Binder edits against a bacterial endonuclease domain-containing protein

The target was an endonuclease domain-containing protein from bacteria.

Target sequence: MDKITRDKARELRHHPTPQERKLWQYLRGRRLGGFRFRRQHPVGPYILDFYCCERRLAVELDSSQHSFPEHGERDSDRSQTLQAEGIRVLRFWNLDIDRRLQVVAEEIFRALEEV

Starting minibinder sequence: QEEEEREEREEEREEREEEIDRLFRKYWKRLRKLRKMERKAKESGNFDPSEYAYIEKKIEEAREKINQDFSVFDGIDEIEEEEQ

A model of the two together, with the target as the first chain:
Amino acid sequence: MDKITRDKARELRHHPTPQERKLWQYLRGRRLGGFRFRRQHPVGPYILDFYCCERRLAVELDSSQHSFPEHGERDSDRSQTLQAEGIRVLRFWNLDIDRRLQVVAEEIFRALEEV
Amino acid sequence: QEEEEREEREEEREEREEEIDRLFRKYWKRLRKLRKMERKAKESGNFDPSEYAYIEKKIEEAREKINQDFSVFDGIDEIEEEEQ
């Protein structure tokens, strides 16, 4: 694992966004269905917001402010890297966390149960 | 003394944490059962509406309790995170 990526992941874990803190309350300690999640998990050069190794499921929180179409090529590289690792990705807006967190948790749970 | 008050607050936090953990375990166990009943209804037409409504009510009760307690836990996370 690249040292720069590990150091960045560690920094991000110590400075979570409010939405990351809210979702982590549902995920930490095997609270969500007994599945273990890790925060800011590195995979190659990429860092996943939340990752369950048991189900190879990543959960990522997106700000509406970070919708940059000019990153389309790098998004394809990221998707290929994650697909090669067999990692599924669920994406939620920060607004979803603020307004319907319980529903988000249930969607994650359904994905964990359905493989 | 101030030490006794601090220890009492720590015990109250631990008790609330344990209660939340119990609520989560019950919530997901019941949600699994509800999802299983839904799949059986689609596959074979077998469906017990009274049992389904009961479980759905219990899930909703747990949701409400979990949501009520979440603001209390905002400050607890800073100490016991796992790394790696």

All structures and changes in binding described here were predicted by computation, and none was measured.

The R32V substitution, in the binder's first helix, was predicted to reduce affinity for the target sharply. The arginine had hydrogen-bonded to the backbone of target G33, rested against F109 and formed a salt bridge with E113. With valine, the mutant could not be placed reliably. A short, branched side chain may have lacked the reach for this patch or suited the helix poorly.

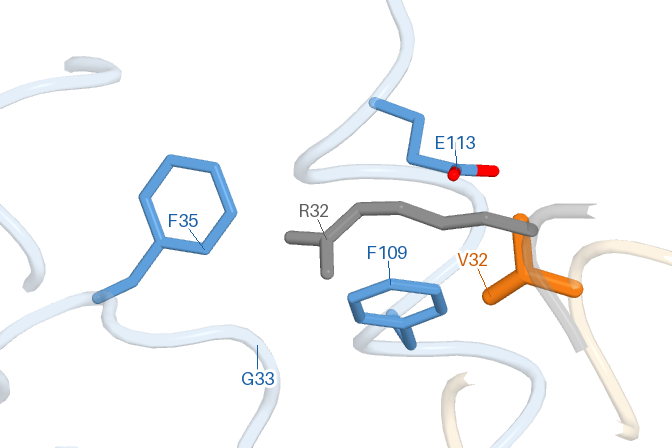
R32V near target G33, F109 and E113, with the old side chain gray, the new one orange and target residues blue. Each close-up shows one of several predicted models, with close polar atoms joined by dashes; the description keeps to bonds found in a majority of the models.

F24L with W28V in the binder was expected to lower affinity greatly. In helix 1, F24 had lain against target Y26 and R31, while W28 had touched target L32, G33, A105, E106 and F109 and hydrogen-bonded to the R31 backbone. No dependable pose remained. The smaller side chains probably covered too little surface, though neither edit was tested alone.

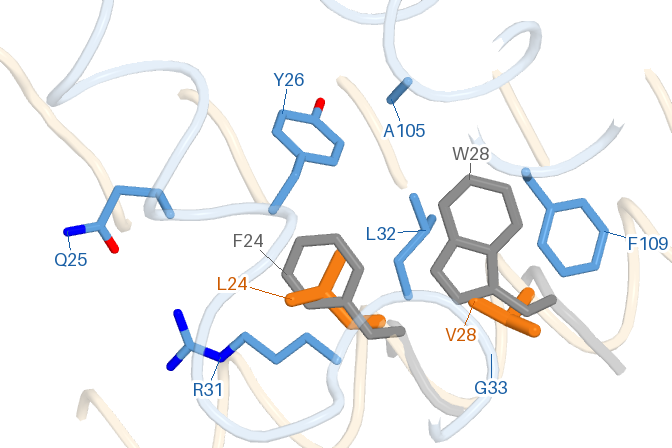
F24L and W28V with target Y26, R31, L32, A105 and F109.

Introducing D69I in helix 2 was predicted to raise binding, and this mutant became the baseline. Neither side chain made steady contact with the target, but binder I20 now leaned on target R31. Any benefit was presumably indirect, perhaps through a steadier helix.

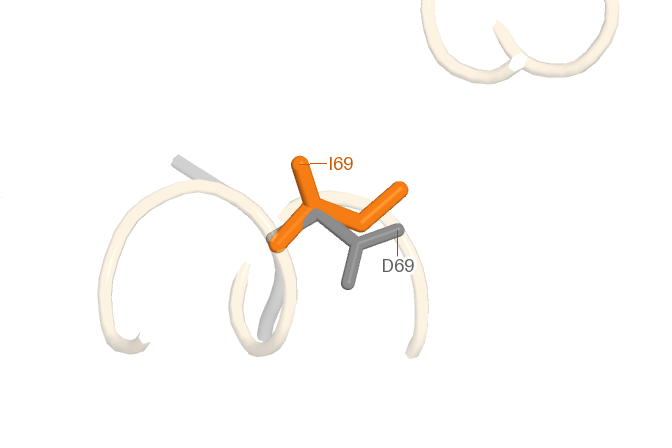
D69I, with no target residue close enough to draw.

The I20L and F70V substitutions together reduced predicted affinity. In helix 2, valine kept the phenylalanine's contacts with target Q25 and Y26, but L20 in helix 1 lost hold of target R31. The binder shifted, gaining some contacts while its E17 and W28 lost their polar bonds to R31. A looser grip on that arginine may explain the decline.

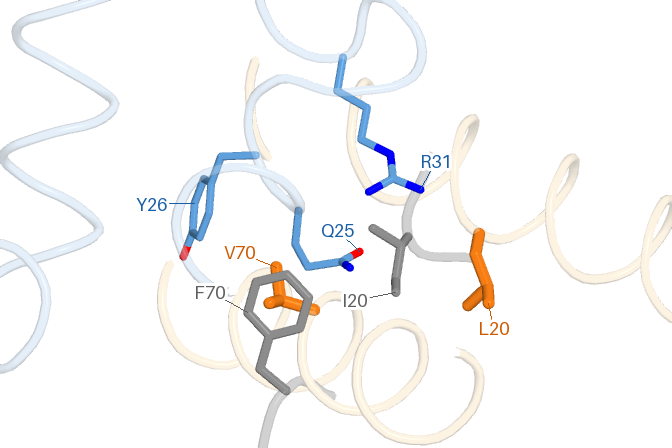
I20L and F70V with target Q25, Y26 and R31.

L31W with F70W in the binder was expected to lower affinity steeply. L31 in helix 1 had fitted against target E106 and F109, and binder F70 against target Q25 and Y26. The mutant had no convincing placement, suggesting that at least one site could not house a bulky tryptophan.

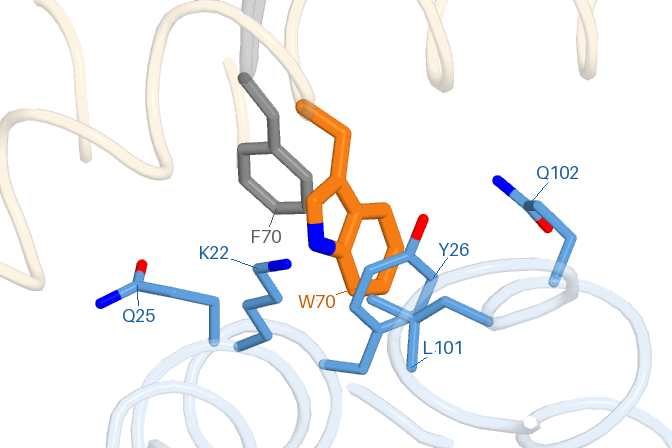
F70W laid onto the baseline pose, near target K22, Q25, Y26 and Q102.

Introducing R35F in helix 1 lowered predicted binding. The arginine had sat near target R110, a like charge, and the phenylalanine instead met target Q102 and E106. However, the binder moved, breaking hydrogen bonds from its Y27 to target E106 and from its W28 to the target R31 backbone. Those losses apparently outweighed any relief from repulsion.

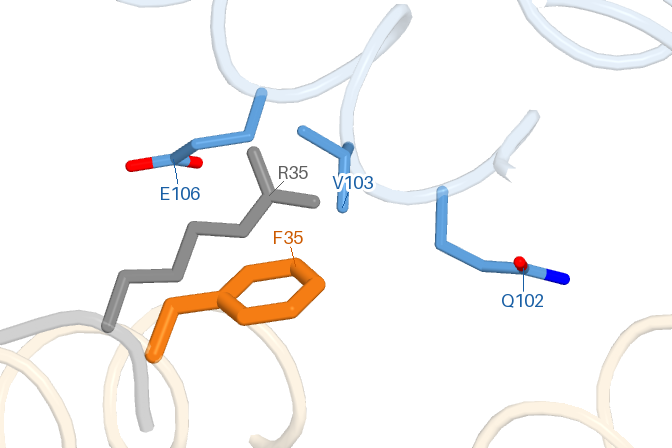
R35F with target Q102, V103 and E106, the old binder laid onto the new pose.

The Y27D and E81Y substitutions were predicted to reduce affinity severely, and left the pose uncertain. Y27 in helix 1 had hydrogen-bonded to target Q102 and E106, whereas E81 in helix 2 had no stable partner. An aspartate near acidic E106 could have been repelled, but the two effects were not separated.

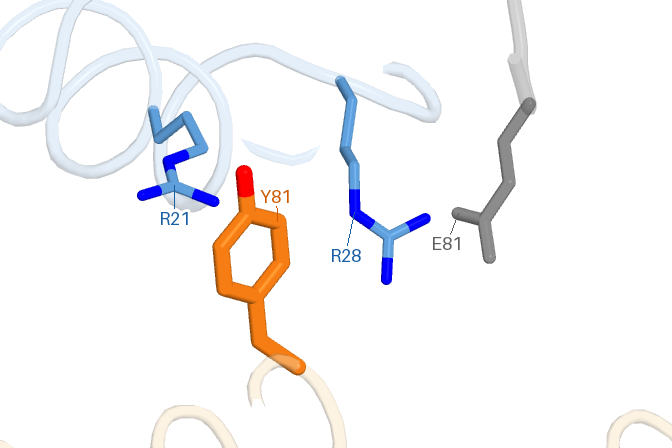
E81Y laid onto the baseline pose, near target R21 and R28.

F24M with D77L in the binder was expected to lower affinity markedly, and no reliable complex emerged. Binder D77 in helix 2 had made no lasting contact, while F24 had pressed on target Y26 and R31. Both mutants lacking this ring fared badly, which hinted that a flat aromatic face suited the site, although each carried a second edit.

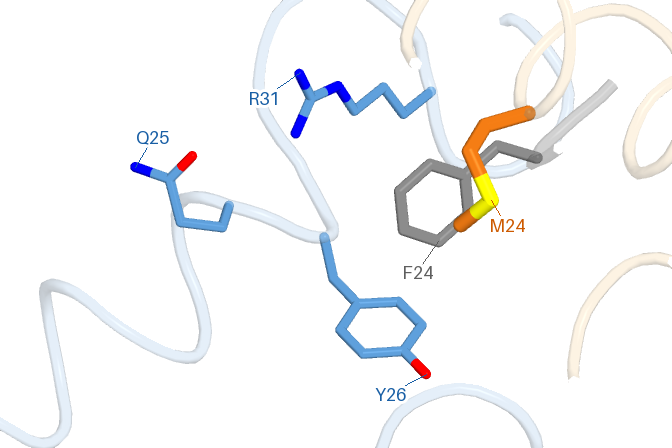
F24M with target Q25, Y26 and R31.

Introducing I20L alone was predicted to lower binding drastically. The isoleucine had touched target R31, and with leucine the binder found no trustworthy pose. Since the two are isomers, shape seemed to matter more than hydrophobicity. The contacts did not explain why the same edit had cost less alongside F70V.

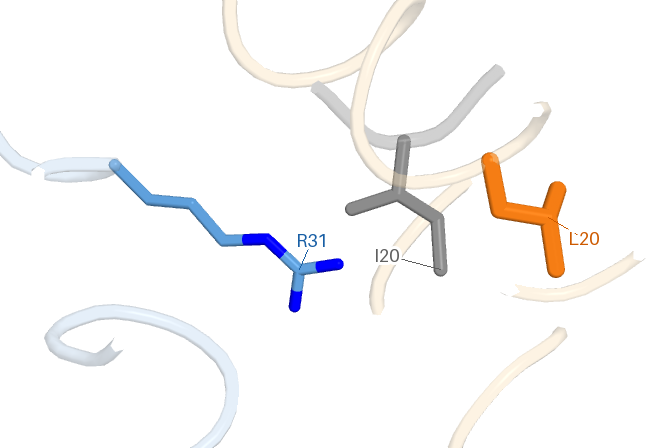
I20L laid onto the baseline pose, beside target R31.

The N67Q and F73G substitutions in helix 2 enhanced predicted affinity, and both joined D69I in the baseline. Binder N67 had grazed target Y26 and Q102, and glutamine grazed only Q102. Position 73 had no steady contact before or after, so the interface offered no clear reason for the gain.

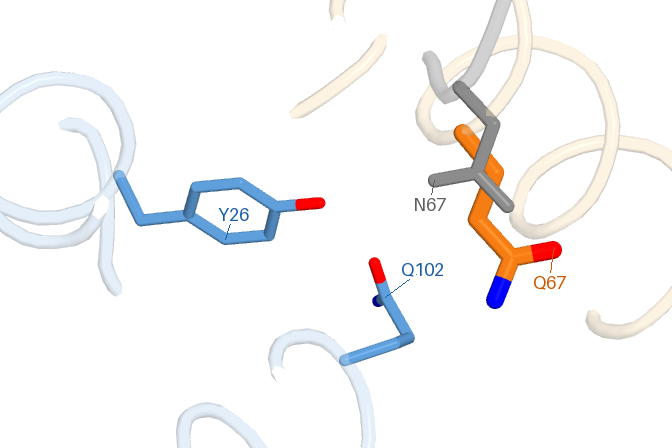
N67Q with target Y26 and Q102.

I76E with E82Q in the binder was expected to leave affinity about intact, and the baseline stood. Both lay late in helix 2. Position 76 had no regular partner in either form, and position 82 lost only a glancing contact with target R39, so little seemed to be at stake.

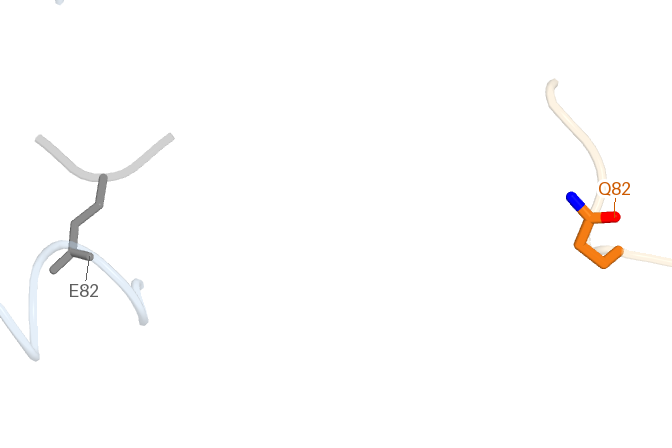
E82Q, the old binder laid onto the new pose, with no target residue near enough to draw.

Introducing R32E and Q84Y left predicted binding about the same, and neither was kept. Glutamate lost the bonds to target G33 and E113 and brought like charges together, yet still lay against target F109 in a shifted pose. The binder's terminal residue lost a faint contact with target R36. Set beside R32V, this suggested that a long, helix-friendly side chain mattered more at position 32 than a positive charge.

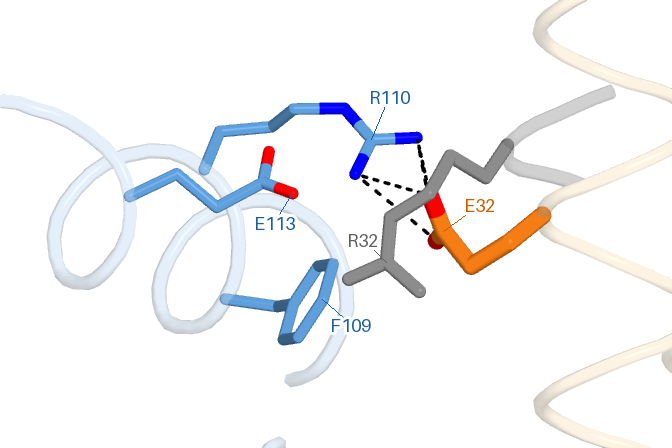
R32E with target F109, R110 and E113, the old binder laid onto the new pose.

The D21V and L31N substitutions in helix 1 were predicted to reduce affinity greatly. Valine gave up the aspartate's salt bridge with target R31. Asparagine still reached target F109 but lost the leucine's contact with E106. Either the missing charge pair or a polar group against an aromatic ring could have been responsible.

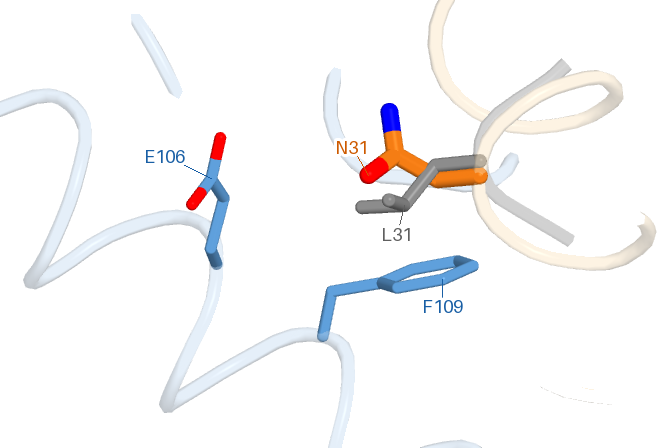
L31N with target E106 and F109.

Q67H with E78W in the binder was expected to leave affinity essentially unchanged, and the mutant was set aside. In helix 2, histidine lost a slight contact with target Q102, while tryptophan merely brushed target R21, as glutamate had. The larger side chain apparently found little to grip.

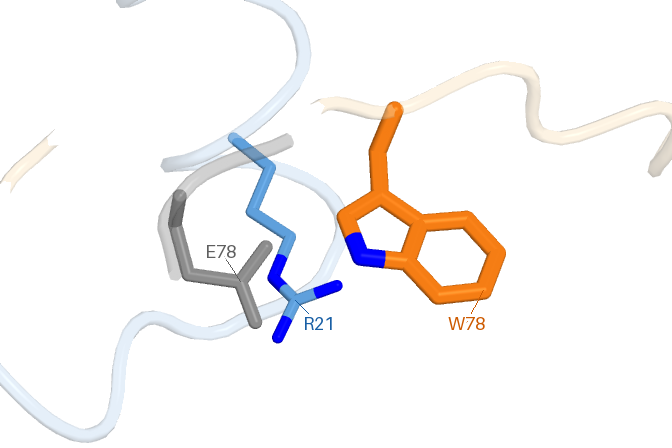
E78W beside target R21, the old binder laid onto the new pose.

Introducing R35F with the reversion Q67N lowered modelled binding. Phenylalanine traded the arginine's contact with target R110 for Q102, V103 and E106, while binder position 67 still skimmed target Q102. The pose moved again, and binder Y27 lost its hydrogen bonds. This echoed R35F alone, though the reversion may have contributed.

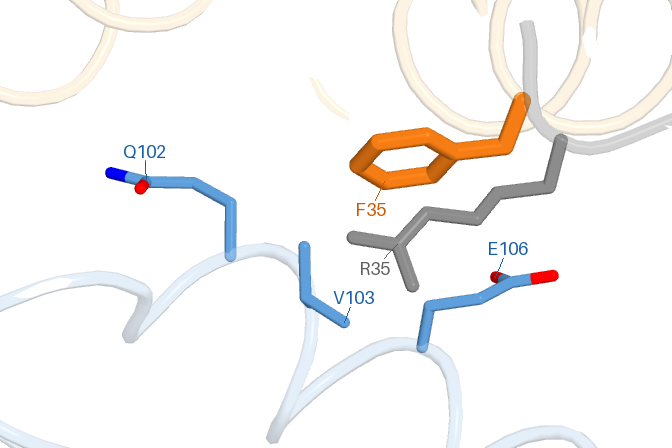
R35F near target Q102, V103 and E106, the old binder laid onto the new pose.

The E82P substitution was predicted to be roughly neutral for affinity and was not adopted. A marginal contact with target R39 disappeared, as did that of binder L31 with target E106. Proline usually disrupts helices, but so near the chain's end it probably had little to disturb.

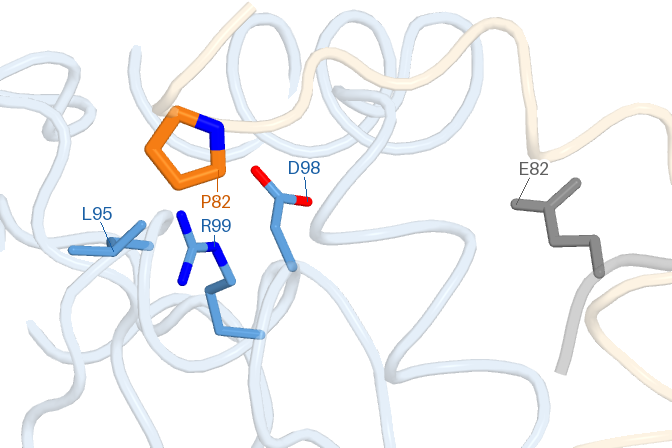
E82P with target L95, D98 and R99, the old binder laid onto the new pose.

R63N with E78Q in the binder was expected to lower affinity sharply. In helix 2, asparagine still touched target Q102 but lost the arginine's salt bridge with E106, while position 78 lost only a light touch on target R21. The binder shifted, and its Y27 lost its bonds. The missing bridge was a plausible cause, even though binder R35 now paired with target E106.

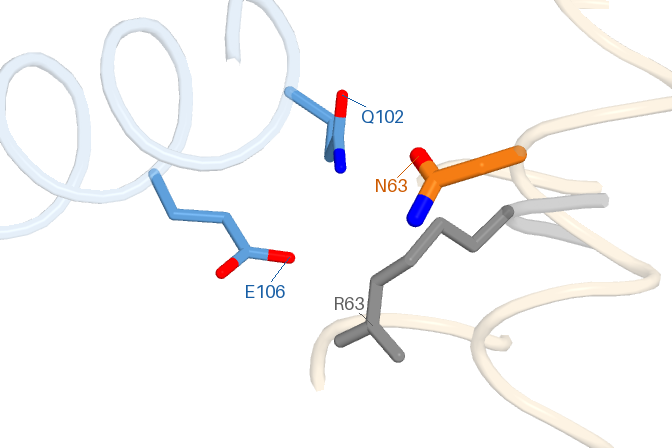
R63N with target Q102 and E106.

Introducing F70V and D74M in helix 2 was predicted to raise binding, and both entered the baseline. Valine preserved the contacts with target Q25 and Y26. Where aspartate had lacked a steady partner, methionine lay across target R21, K22 and Q25, whose carbon stems can accommodate a flexible nonpolar chain. As the pose shifted, binder R25 reached the target G29 backbone and R31, while binder Y27 lost its hydrogen bonds and E17 its bridge to target R31. The methionine's new contacts were a likely contributor, but it was never tested alone.

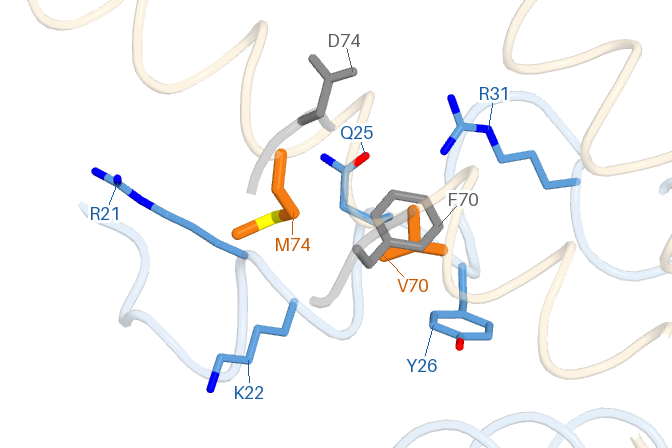
F70V and D74M with target R21, K22, Q25 and Y26.

The K29A and I66Q substitutions reduced predicted affinity by a wide margin. Position 29 in helix 1 had no steady contact either way. In helix 2, glutamine exchanged the isoleucine's packing against target Y26 for a hydrogen bond to Q102. Binder W28 also lost target Y26, and binder M74 lost target R21. The new polar bond was probably poor compensation for uncovering the tyrosine.

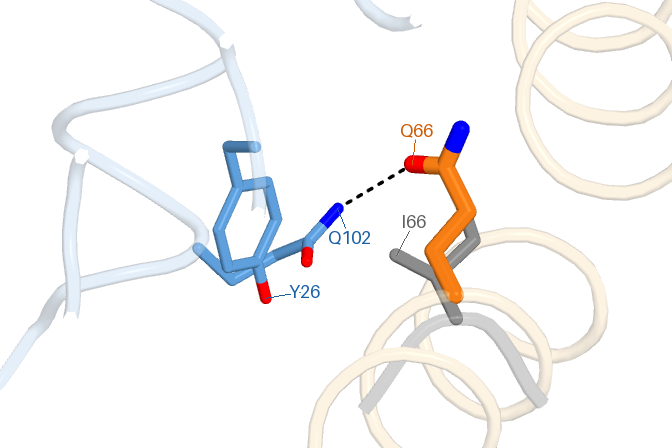
I66Q with target Y26 and Q102.

The best design overall carried N67Q, D69I, F70V, F73G and D74M. It was predicted to bind far better than the start, with a confidently modelled interface.

Final sequence: QEEEEREEREEEREEREEEIDRLFRKYWKRLRKLRKMERKAKESGNFDPSEYAYIEKKIEEAREKIQQIVSVGMGIDEIEEEEQ

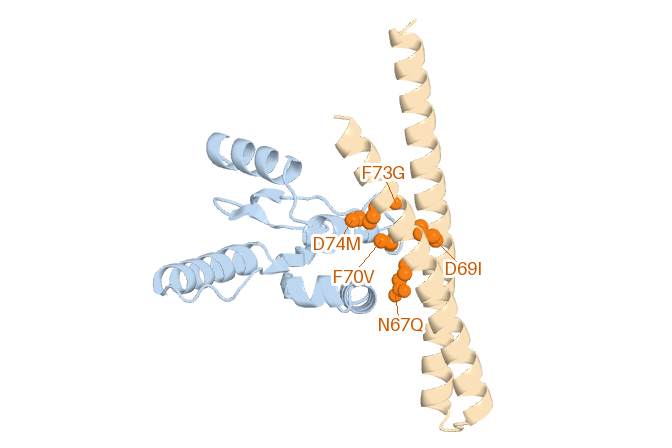
The final complex, with the target pale blue, the binder pale orange and side chains that differ from the start as orange spheres.

The predictions favored a binder that covered target Y26, L32, A105 and F109 with nonpolar side chains: aromatic F24 and W28 on helix 1, flanked by L31, and I66 and a modestly sized residue at 70 on helix 2. Methionine at binder position 74 extended this surface to target R21, K22 and Q25. Complementary charges surrounded it, with binder E17 and D77 meeting target R28, binder D21 meeting target R31, binder E81 meeting target R21, and binder R35 and R63 meeting target E106. Binder position 32 appeared to need a long side chain against target F109, with either charge tolerated.

The predictions disfavored the binder edits I20L, R32V and R35F individually. With less certainty, because the edits came in pairs, they also argued against removing the rings at 24, 27 and 28, placing tryptophan at 31 or 70, making 31 or 66 polar, and giving up the salt bridges at 21 and 63.